# Mutating a minibinder against a Kineococcus ester cyclase

The target is an ester cyclase from Kineococcus: MSTNQVSTPHQVSTLLQRFALDPWNTGDLDGLDETTGEGYVLRGEPGQGDGTLQDLKDTIATYRSAFPDLTMTVEETIAQDERLAYRWTMRGTHRGDFEGIAPTGRAVTFRGITIVHLCDGEVVEDRYESSSPSTQQQLTGS

The starting design is a 91-residue minibinder: SYAGLSGEEQVAKLQEVLKKNGETDWQKRQVKKIAKALKKKAKSKDPEIRRSANRSLRYLMEEIIEDMKAAGASEEDLKTLRELKEAMTAQ

Predicted starting complex, target first:
Amino acid sequence: MSTNQVSTPHQVSTLLQRFALDPWNTGDLDGLDETTGEGYVLRGEPGQGDGTLQDLKDTIATYRSAFPDLTMTVEETIAQDERLAYRWTMRGTHRGDFEGIAPTGRAVTFRGITIVHLCDGEVVEDRYESSSPSTQQQLTGS
Amino acid sequence: SYAGLSGEEQVAKLQEVLKKNGETDWQKRQVKKIAKALKKKAKSKDPEIRRSANRSLRYLMEEIIEDMKAAGASEEDLKTLRELKEAMTAQ
Repeated sequence: MSTNQVSTPHQVSTLLQRFALDPWNTGDLDGLDETTGEGYVLRGEPGQGDGTLQDLKDTIATYRSAFPDLTMTVEETIAQDERLAYRWTMRGTHRGDFEGIAPTGRAVTFRGITIVHLCDGEVVEDRYESSSPSTQQQLTGS
Repeated sequence: SYAGLSGEEQVAKLQEVLKKNGETDWQKRQVKKIAKALKKKAKSKDPEIRRSANRSLRYLMEEIIEDMKAAGASEEDLKTLRELKEAMTAQ
């Protein structure tokens, strides 16, 4: 029996600290390498290709550049079998260029749920859904 | 003291303890990640890169120590692993 399952509150918290909180909140992208397995895939929308771990790293870097104070909090978690779901909130202030939009000073809030699949304690599949207004919409006003 | 060992020697000592206790495929994958972090740390004098490598090493060694503890490893072996962790992250 393997003891590297991720099912207790402590194991979930430890994984999410290195997989999500440290990368998003500090830019320490090494946490992604530590917590993912070979063959990691970032699932795209139907009809779009899947992404890589590098694509996730690039997204985090892009958002942290535009919102240097960007902060993720994990609101709740559910772990069962080889799946971990976490609901998160991210908040930040628009202080850098974002997709051609010069800094506006506006506050942004993003909320979502991410579901990851673990293989032997390592993240190998990553999918999230969010209903927050788009970044562009939040930056240009209602 | 394991602090005087090179990263390669530290990995060899880690592997020795794991093999004594029946090294698993999961453990082998973690050792590869540890070796990569030690190599990254050894190549850089940038304090930020070294701090990031140390965070990685601490996380990875803590996972191995918890795995070995759950598997019933001796206190002597657990002490060795904790000392290796501290040596790997000492600078």

All structures here are predictions, and every verdict on binding is computed from them rather than measured.

## The third helix near the target's N-terminus

The first design makes two binder mutations, E63Q and D67N, each turning an acid on the third helix into its amide. Beforehand, E63 only grazes target T14, while D67 hydrogen-bonds to target T3.

The pair ranks higher than the start and becomes the reference, meaning the best design so far, on which further mutations are made. Q63 still just brushes target T14, N67 hydrogen-bonds to target N4, and binder A70 loses its contact with target T3. Shedding negative charge may help against a site so rich in aspartate and glutamate, but this comparison can't separate the two mutations.

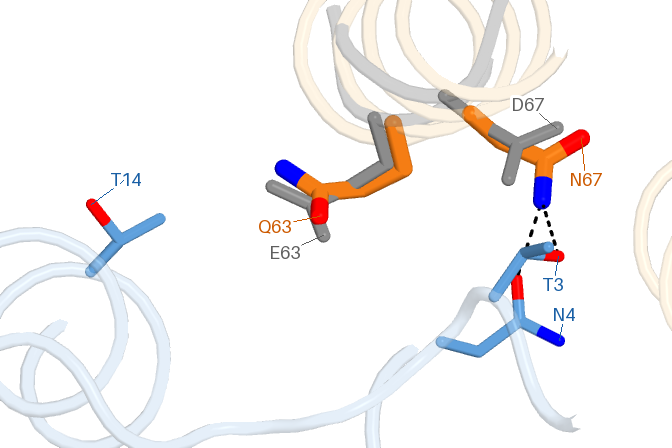
E63Q and D67N near target T3, N4 and T14, with old side chains in gray, new ones in orange and target residues in blue. Dashes in these pictures mark polar contacts in a single prediction; the discussion ignores those that don't recur across predictions.

## Around target E34

Next come S56R and Y59Q, also on the third helix. Binder S56 sits against target E34 and hydrogen-bonds to it, while Y59 lies across target T14, R18, E34 and T35.

This design ranks far lower, and the prediction finds no reliable placement for the binder. With no new contacts to inspect, any explanation is a guess: arginine may be too large for the serine's space, or glutamine may replace the ring poorly.

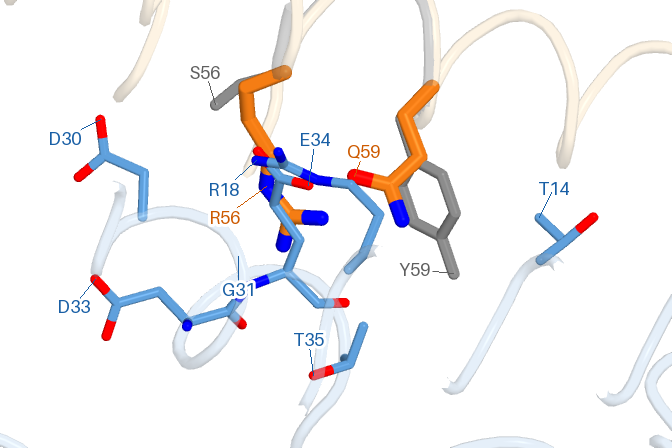
S56R and Y59Q laid onto the reference pose, with target T14, R18, D30, D33, E34 and T35.

S56Y, on its own, puts an aromatic ring where the binder's serine meets target E34.

It is predicted to destabilize the complex severely, again leaving the binding pose uncertain. Tyrosine keeps a hydroxyl but carries it much farther from the backbone. Both bulky replacements fit the idea that position 56 has little room.

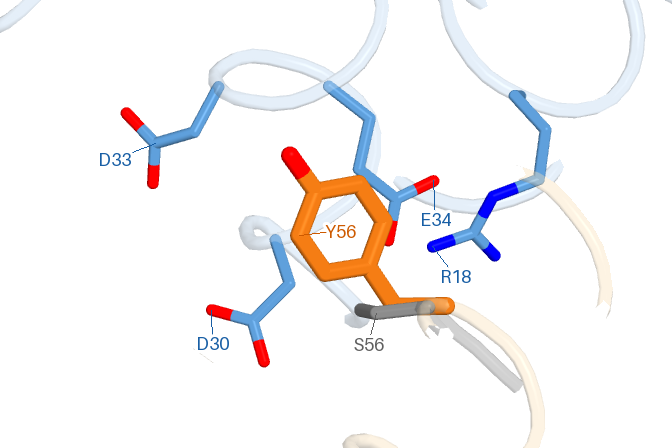
S56Y overlaid on the reference pose beside target R18, D30, D33 and E34.

Another design pairs K33F with Y59Q. Binder K33, on the second helix, rests on target E34, hydrogen-bonds to the backbone of target E34 and T36, and forms a salt bridge with target E122. Y59 is the ring covering target T14, R18, E34 and T35.

The result ranks far below the reference and has no dependable pose. Phenylalanine can make none of the lysine's polar bonds, which is a plausible cause, although Y59Q could contribute too.

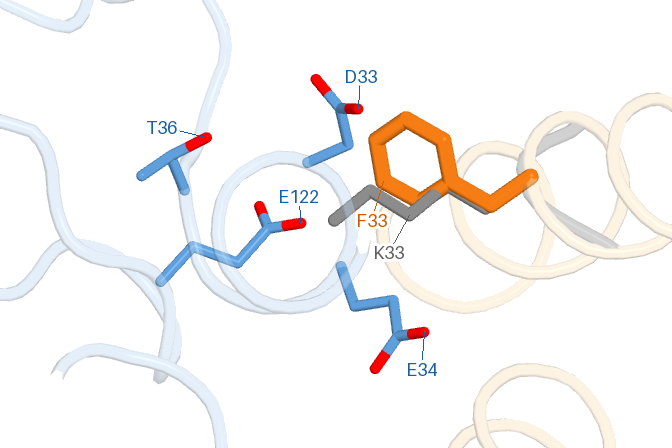
K33F placed on the reference pose among target D33, E34, T36 and E122.

R55I and L60R remove one arginine from the third helix and add another. Binder R55 forms a salt bridge with target D28 while lying near the like-charged target R18, and L60 leans on target E34.

Together they are predicted to destabilize the complex greatly, and no convincing arrangement emerges. Net charge is unchanged, which suggests that placement matters. The loss of the bridge, crowding at position 60, or both could be responsible.

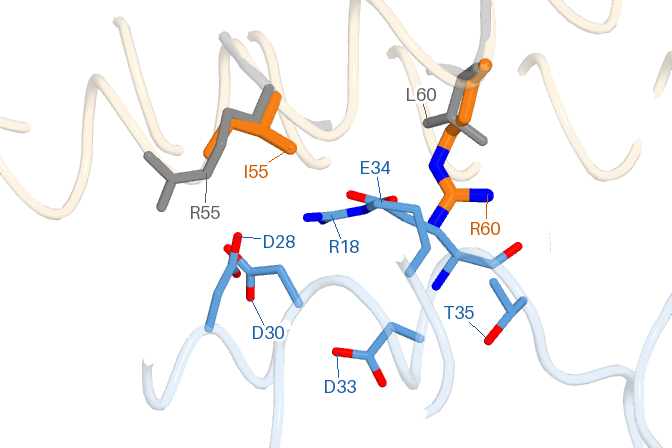
R55I and L60R superimposed on the reference pose, with target R18, D28, D30, D33, E34 and T35.

K33N and N67Q shorten one binder side chain and lengthen another. K33 links target E122 to the backbone of target E34 and T36, and N67 hydrogen-bonds to target N4.

The design ranks much lower, with no trustworthy pose. Asparagine is polar but uncharged, and probably can't reach all of the lysine's partners. The part played by N67Q is unknown.

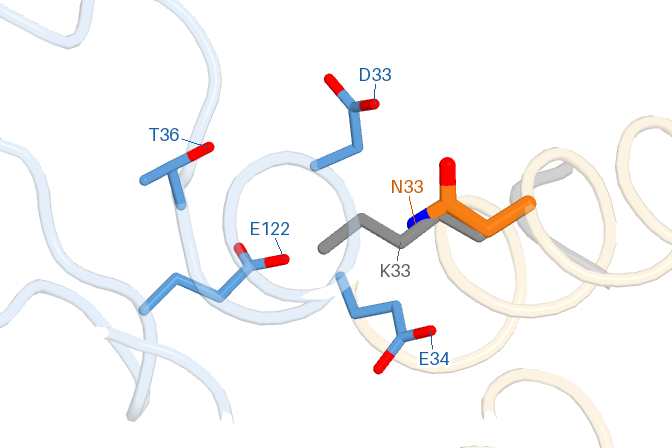
K33N mapped onto the reference pose near target D33, E34, T36 and E122.

With K33H and Y59M, histidine replaces the binder lysine that bridges to target E122, and methionine replaces the ring over target T14, R18, E34 and T35.

A large destabilization is predicted, and the binder again can't be placed reliably. Histidine is shorter than lysine and mostly neutral. Every K33 replacement has fared badly, which hints that the lysine matters, though each came with a second mutation.

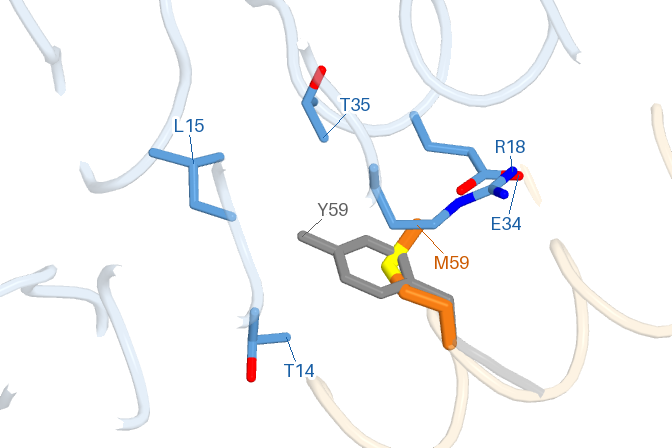
Y59M laid onto the reference pose, with target T14, L15, R18, E34 and T35.

Y59F and L60Y come next. The former removes the hydroxyl from the binder tyrosine contacting target T14, R18, E34 and T35, and the latter enlarges the residue resting on target E34.

This one ranks lower, though it keeps a defined pose. F59 retains all those partners except target T14, and Y60 still meets target E34. Elsewhere, binder W26 loses a hydrogen bond to the backbone of target D120, binder S52 loses one to target D28, and binder K33 no longer rests on target E34. Such scattered losses suggest a small change in how the binder sits, which either mutation could cause.

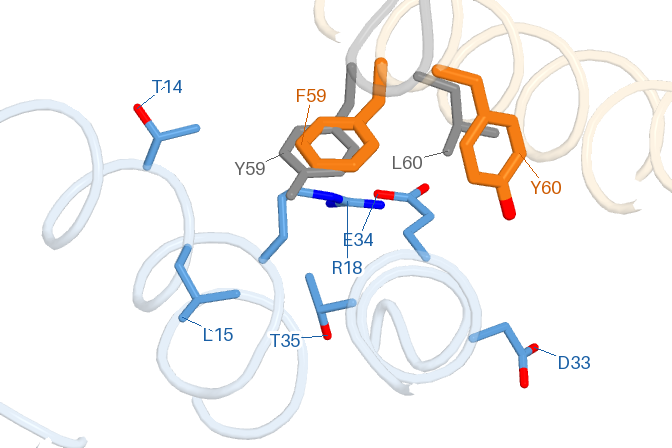
Y59F and L60Y with target T14, L15, R18, D33, E34 and T35.

## The patch around target D28 and R18

S52N changes a serine on the binder's third helix that hydrogen-bonds to target D28 and D30.

The mutation is predicted to stabilize the complex, so it joins E63Q and D67N in the reference. N52 lies against target D28 without either hydrogen bond, and binder R55 now packs against target R18. A closer fit may compensate, but the contacts don't clearly explain the gain.

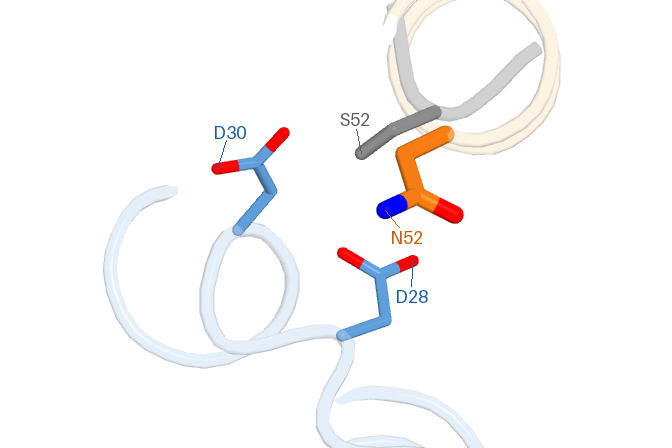
S52N beside target D28 and D30.

Y59E substitutes an acid for the binder ring spanning target T14, R18, E34 and T35.

It ranks far lower, and its pose is unresolved. Glutamate could in principle pair with target R18, but it also brings negative charge next to target E34 and gives up the ring's broad surface. Those costs probably dominate.

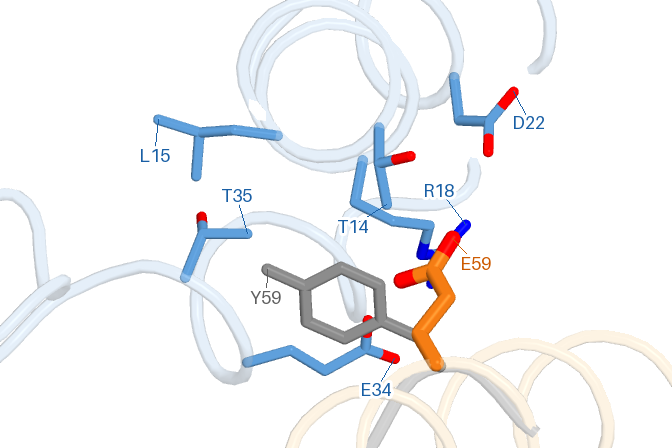
Y59E overlaid on the reference pose, with target T14, L15, R18, D22, E34 and T35.

Y59R is combined with A87G. Binder Y59 has the same partners as before, while A87, on the fourth helix, has no consistent contact with the target.

The combination ranks higher, and both mutations are carried forward. R59 lies along target R18 and E34 and forms a salt bridge with the glutamate, despite the neighboring positive charge. G87 makes no lasting contact. On the second helix, binder K32 gains a bridge to target E38, binder K36 gains one to target D33, and binder K33 settles against that same aspartate. Binder S56 loses its packing against target E34.

Arginine plausibly keeps much of tyrosine's reach while adding a charge suited to target E34. Its location makes it the likelier contributor, but neither mutation is tested alone.

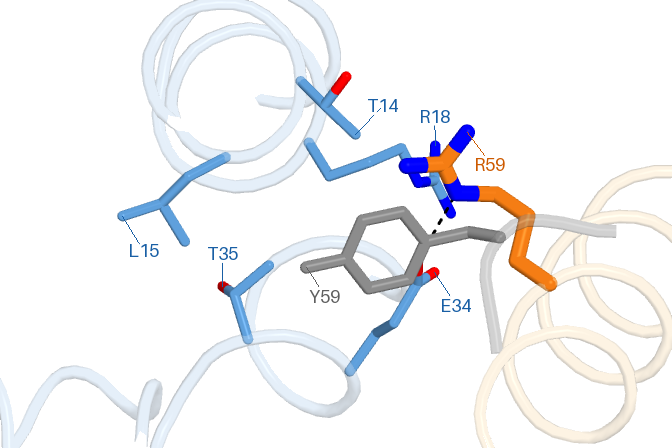
Y59R among target T14, L15, R18, E34 and T35.

## Along the third helix

N67D restores the binder's original aspartate in place of the asparagine that hydrogen-bonds to target N4.

The design ranks about level with the reference, which keeps N67. D67 only skims target T3 and N4, so the hydrogen bond seems dispensable. This hints that E63Q mattered more in the first design, although the binder has changed since then.

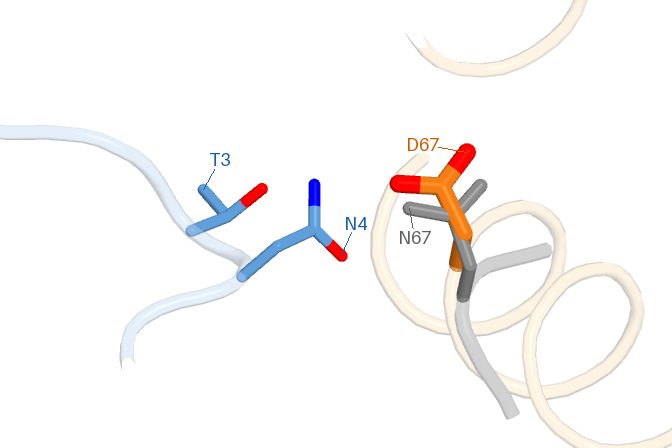
N67D near target T3 and N4.

R59Q and A70P are made together. Binder R59 contacts target R18 and bridges to target E34, whereas A70 has no regular partner on the target.

They are predicted to destabilize the complex sharply, leaving no credible pose. Glutamine can't form the salt bridge, and proline can disrupt a helix even without touching the target. Either could explain the drop.

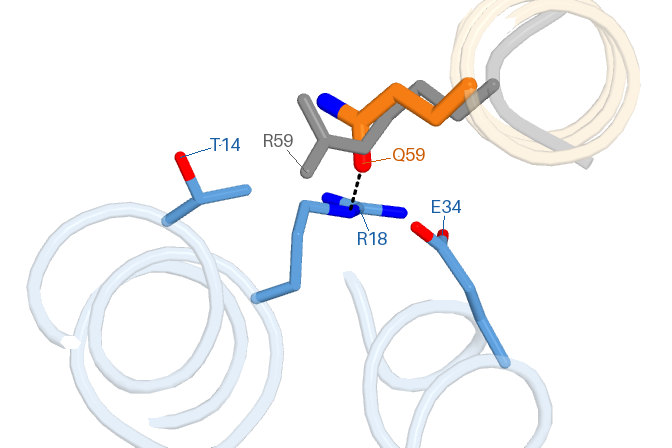
R59Q with target T14, R18 and E34.

## The second helix at target D120 and E122

W26K replaces the binder tryptophan that nestles against target loop residues N4 and D120.

It ranks far lower, and the binder shifts position. K26 does engage target D120, through packing, a salt bridge and a hydrogen bond to its backbone. Binder K36 and K40 gain bridges to target D30 and D28, respectively, and binder E48 meets target T26. However, binder R29 loses its bridges to target D120 and E122 and its contact with target E38. The tryptophan probably helps hold an alignment worth more than the new charge pairs.

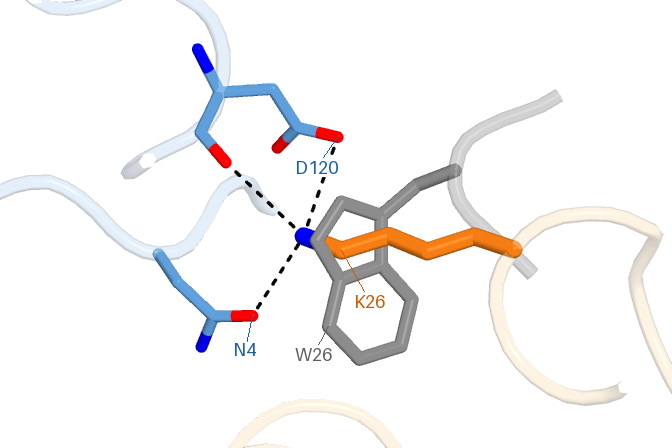
W26K beside target N4 and D120.

W26F puts a smaller aromatic ring where the binder's tryptophan meets target N4 and D120.

This is predicted to destabilize the complex greatly. F26 hardly reaches target D120, binder Q30 loses its hydrogen bond to target E122, and the backbone of binder A53 loses one to target D30. Binder R59 also no longer holds its charge close to target R18. Aromatic character alone appears insufficient, so the indole's size or its NH group may be what counts.

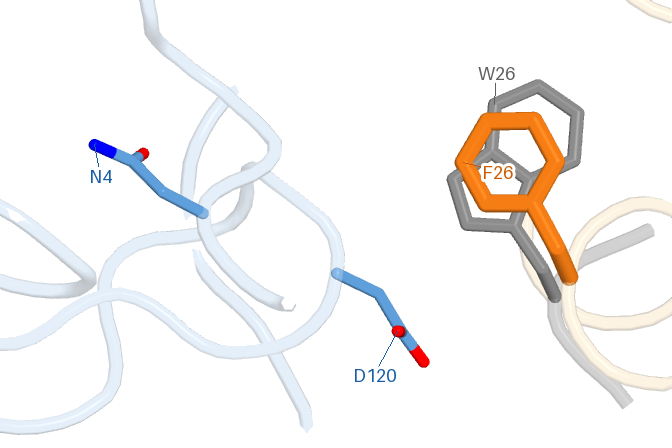
W26F with target N4 and D120.

Q30A and A70L change one residue on each contacting helix. Binder Q30 hydrogen-bonds to target E122, and A70 has no stable target contact.

The design ranks far below the reference. Neither new residue makes a persistent contact. Binder K33 comes off target D33, binder A53 loses its backbone bond to target D30, and binder K36 is no longer near the like-charged target K57. Losing the glutamine's hydrogen bond is the more direct explanation, but an effect of A70L can't be excluded.

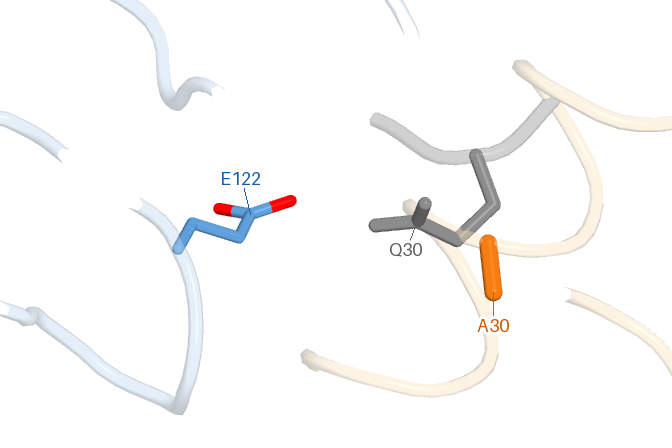
Q30A next to target E122.

## The interface as a whole

The best design carries S52N, Y59R, E63Q, D67N and A87G. It ranks far higher than the start, and its interface is predicted with confidence.

Its sequence is: SYAGLSGEEQVAKLQEVLKKNGETDWQKRQVKKIAKALKKKAKSKDPEIRRNANRSLRRLMEQIIENMKAAGASEEDLKTLRELKEGMTAQ

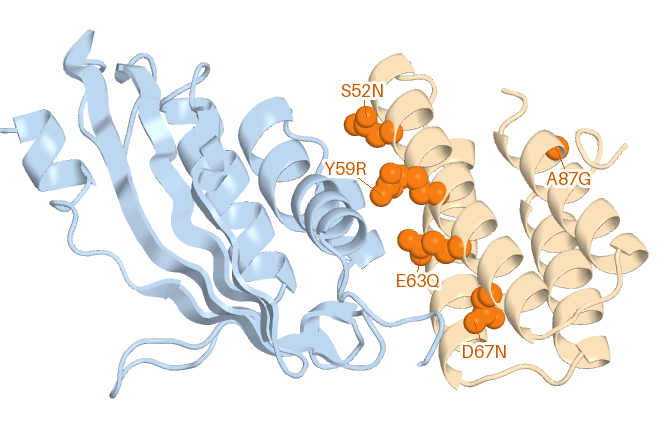
The whole final complex, with the target in pale blue, the binder in pale orange and side chains that differ from the start as orange spheres.

The predictions favor a binder whose second and third helices present well-placed positive charges to a largely acidic site. On the second helix, they favor tryptophan at 26 against target N4 and D120, where neither lysine nor phenylalanine substitutes. Binder R29, Q30 and K33 converge on target E122, with the lysine also reaching the target backbone. Long basic or hydrogen-bonding side chains look preferable there, although none of these positions is mutated alone. Binder K32, K36 and K40 add bridges to target E38, D33 and D30, respectively.

On the third helix, the favored arrangement surrounds target E34 with a small polar serine at 56, arginine at 59 (tyrosine also serves) and leucine at 60. Asparagine at 52 and arginine at 55 face target D28. A neutral residue at 63 may help, while 67 accepts either asparagine or aspartate.

The clearest things to avoid are a bulky ring at 56, an acid at 59 and a smaller residue at 26. Paired mutations also argue, less directly, against replacing binder Q30 or K33, moving the arginine from 55 to 60, or using glutamine at 59 or proline at 70.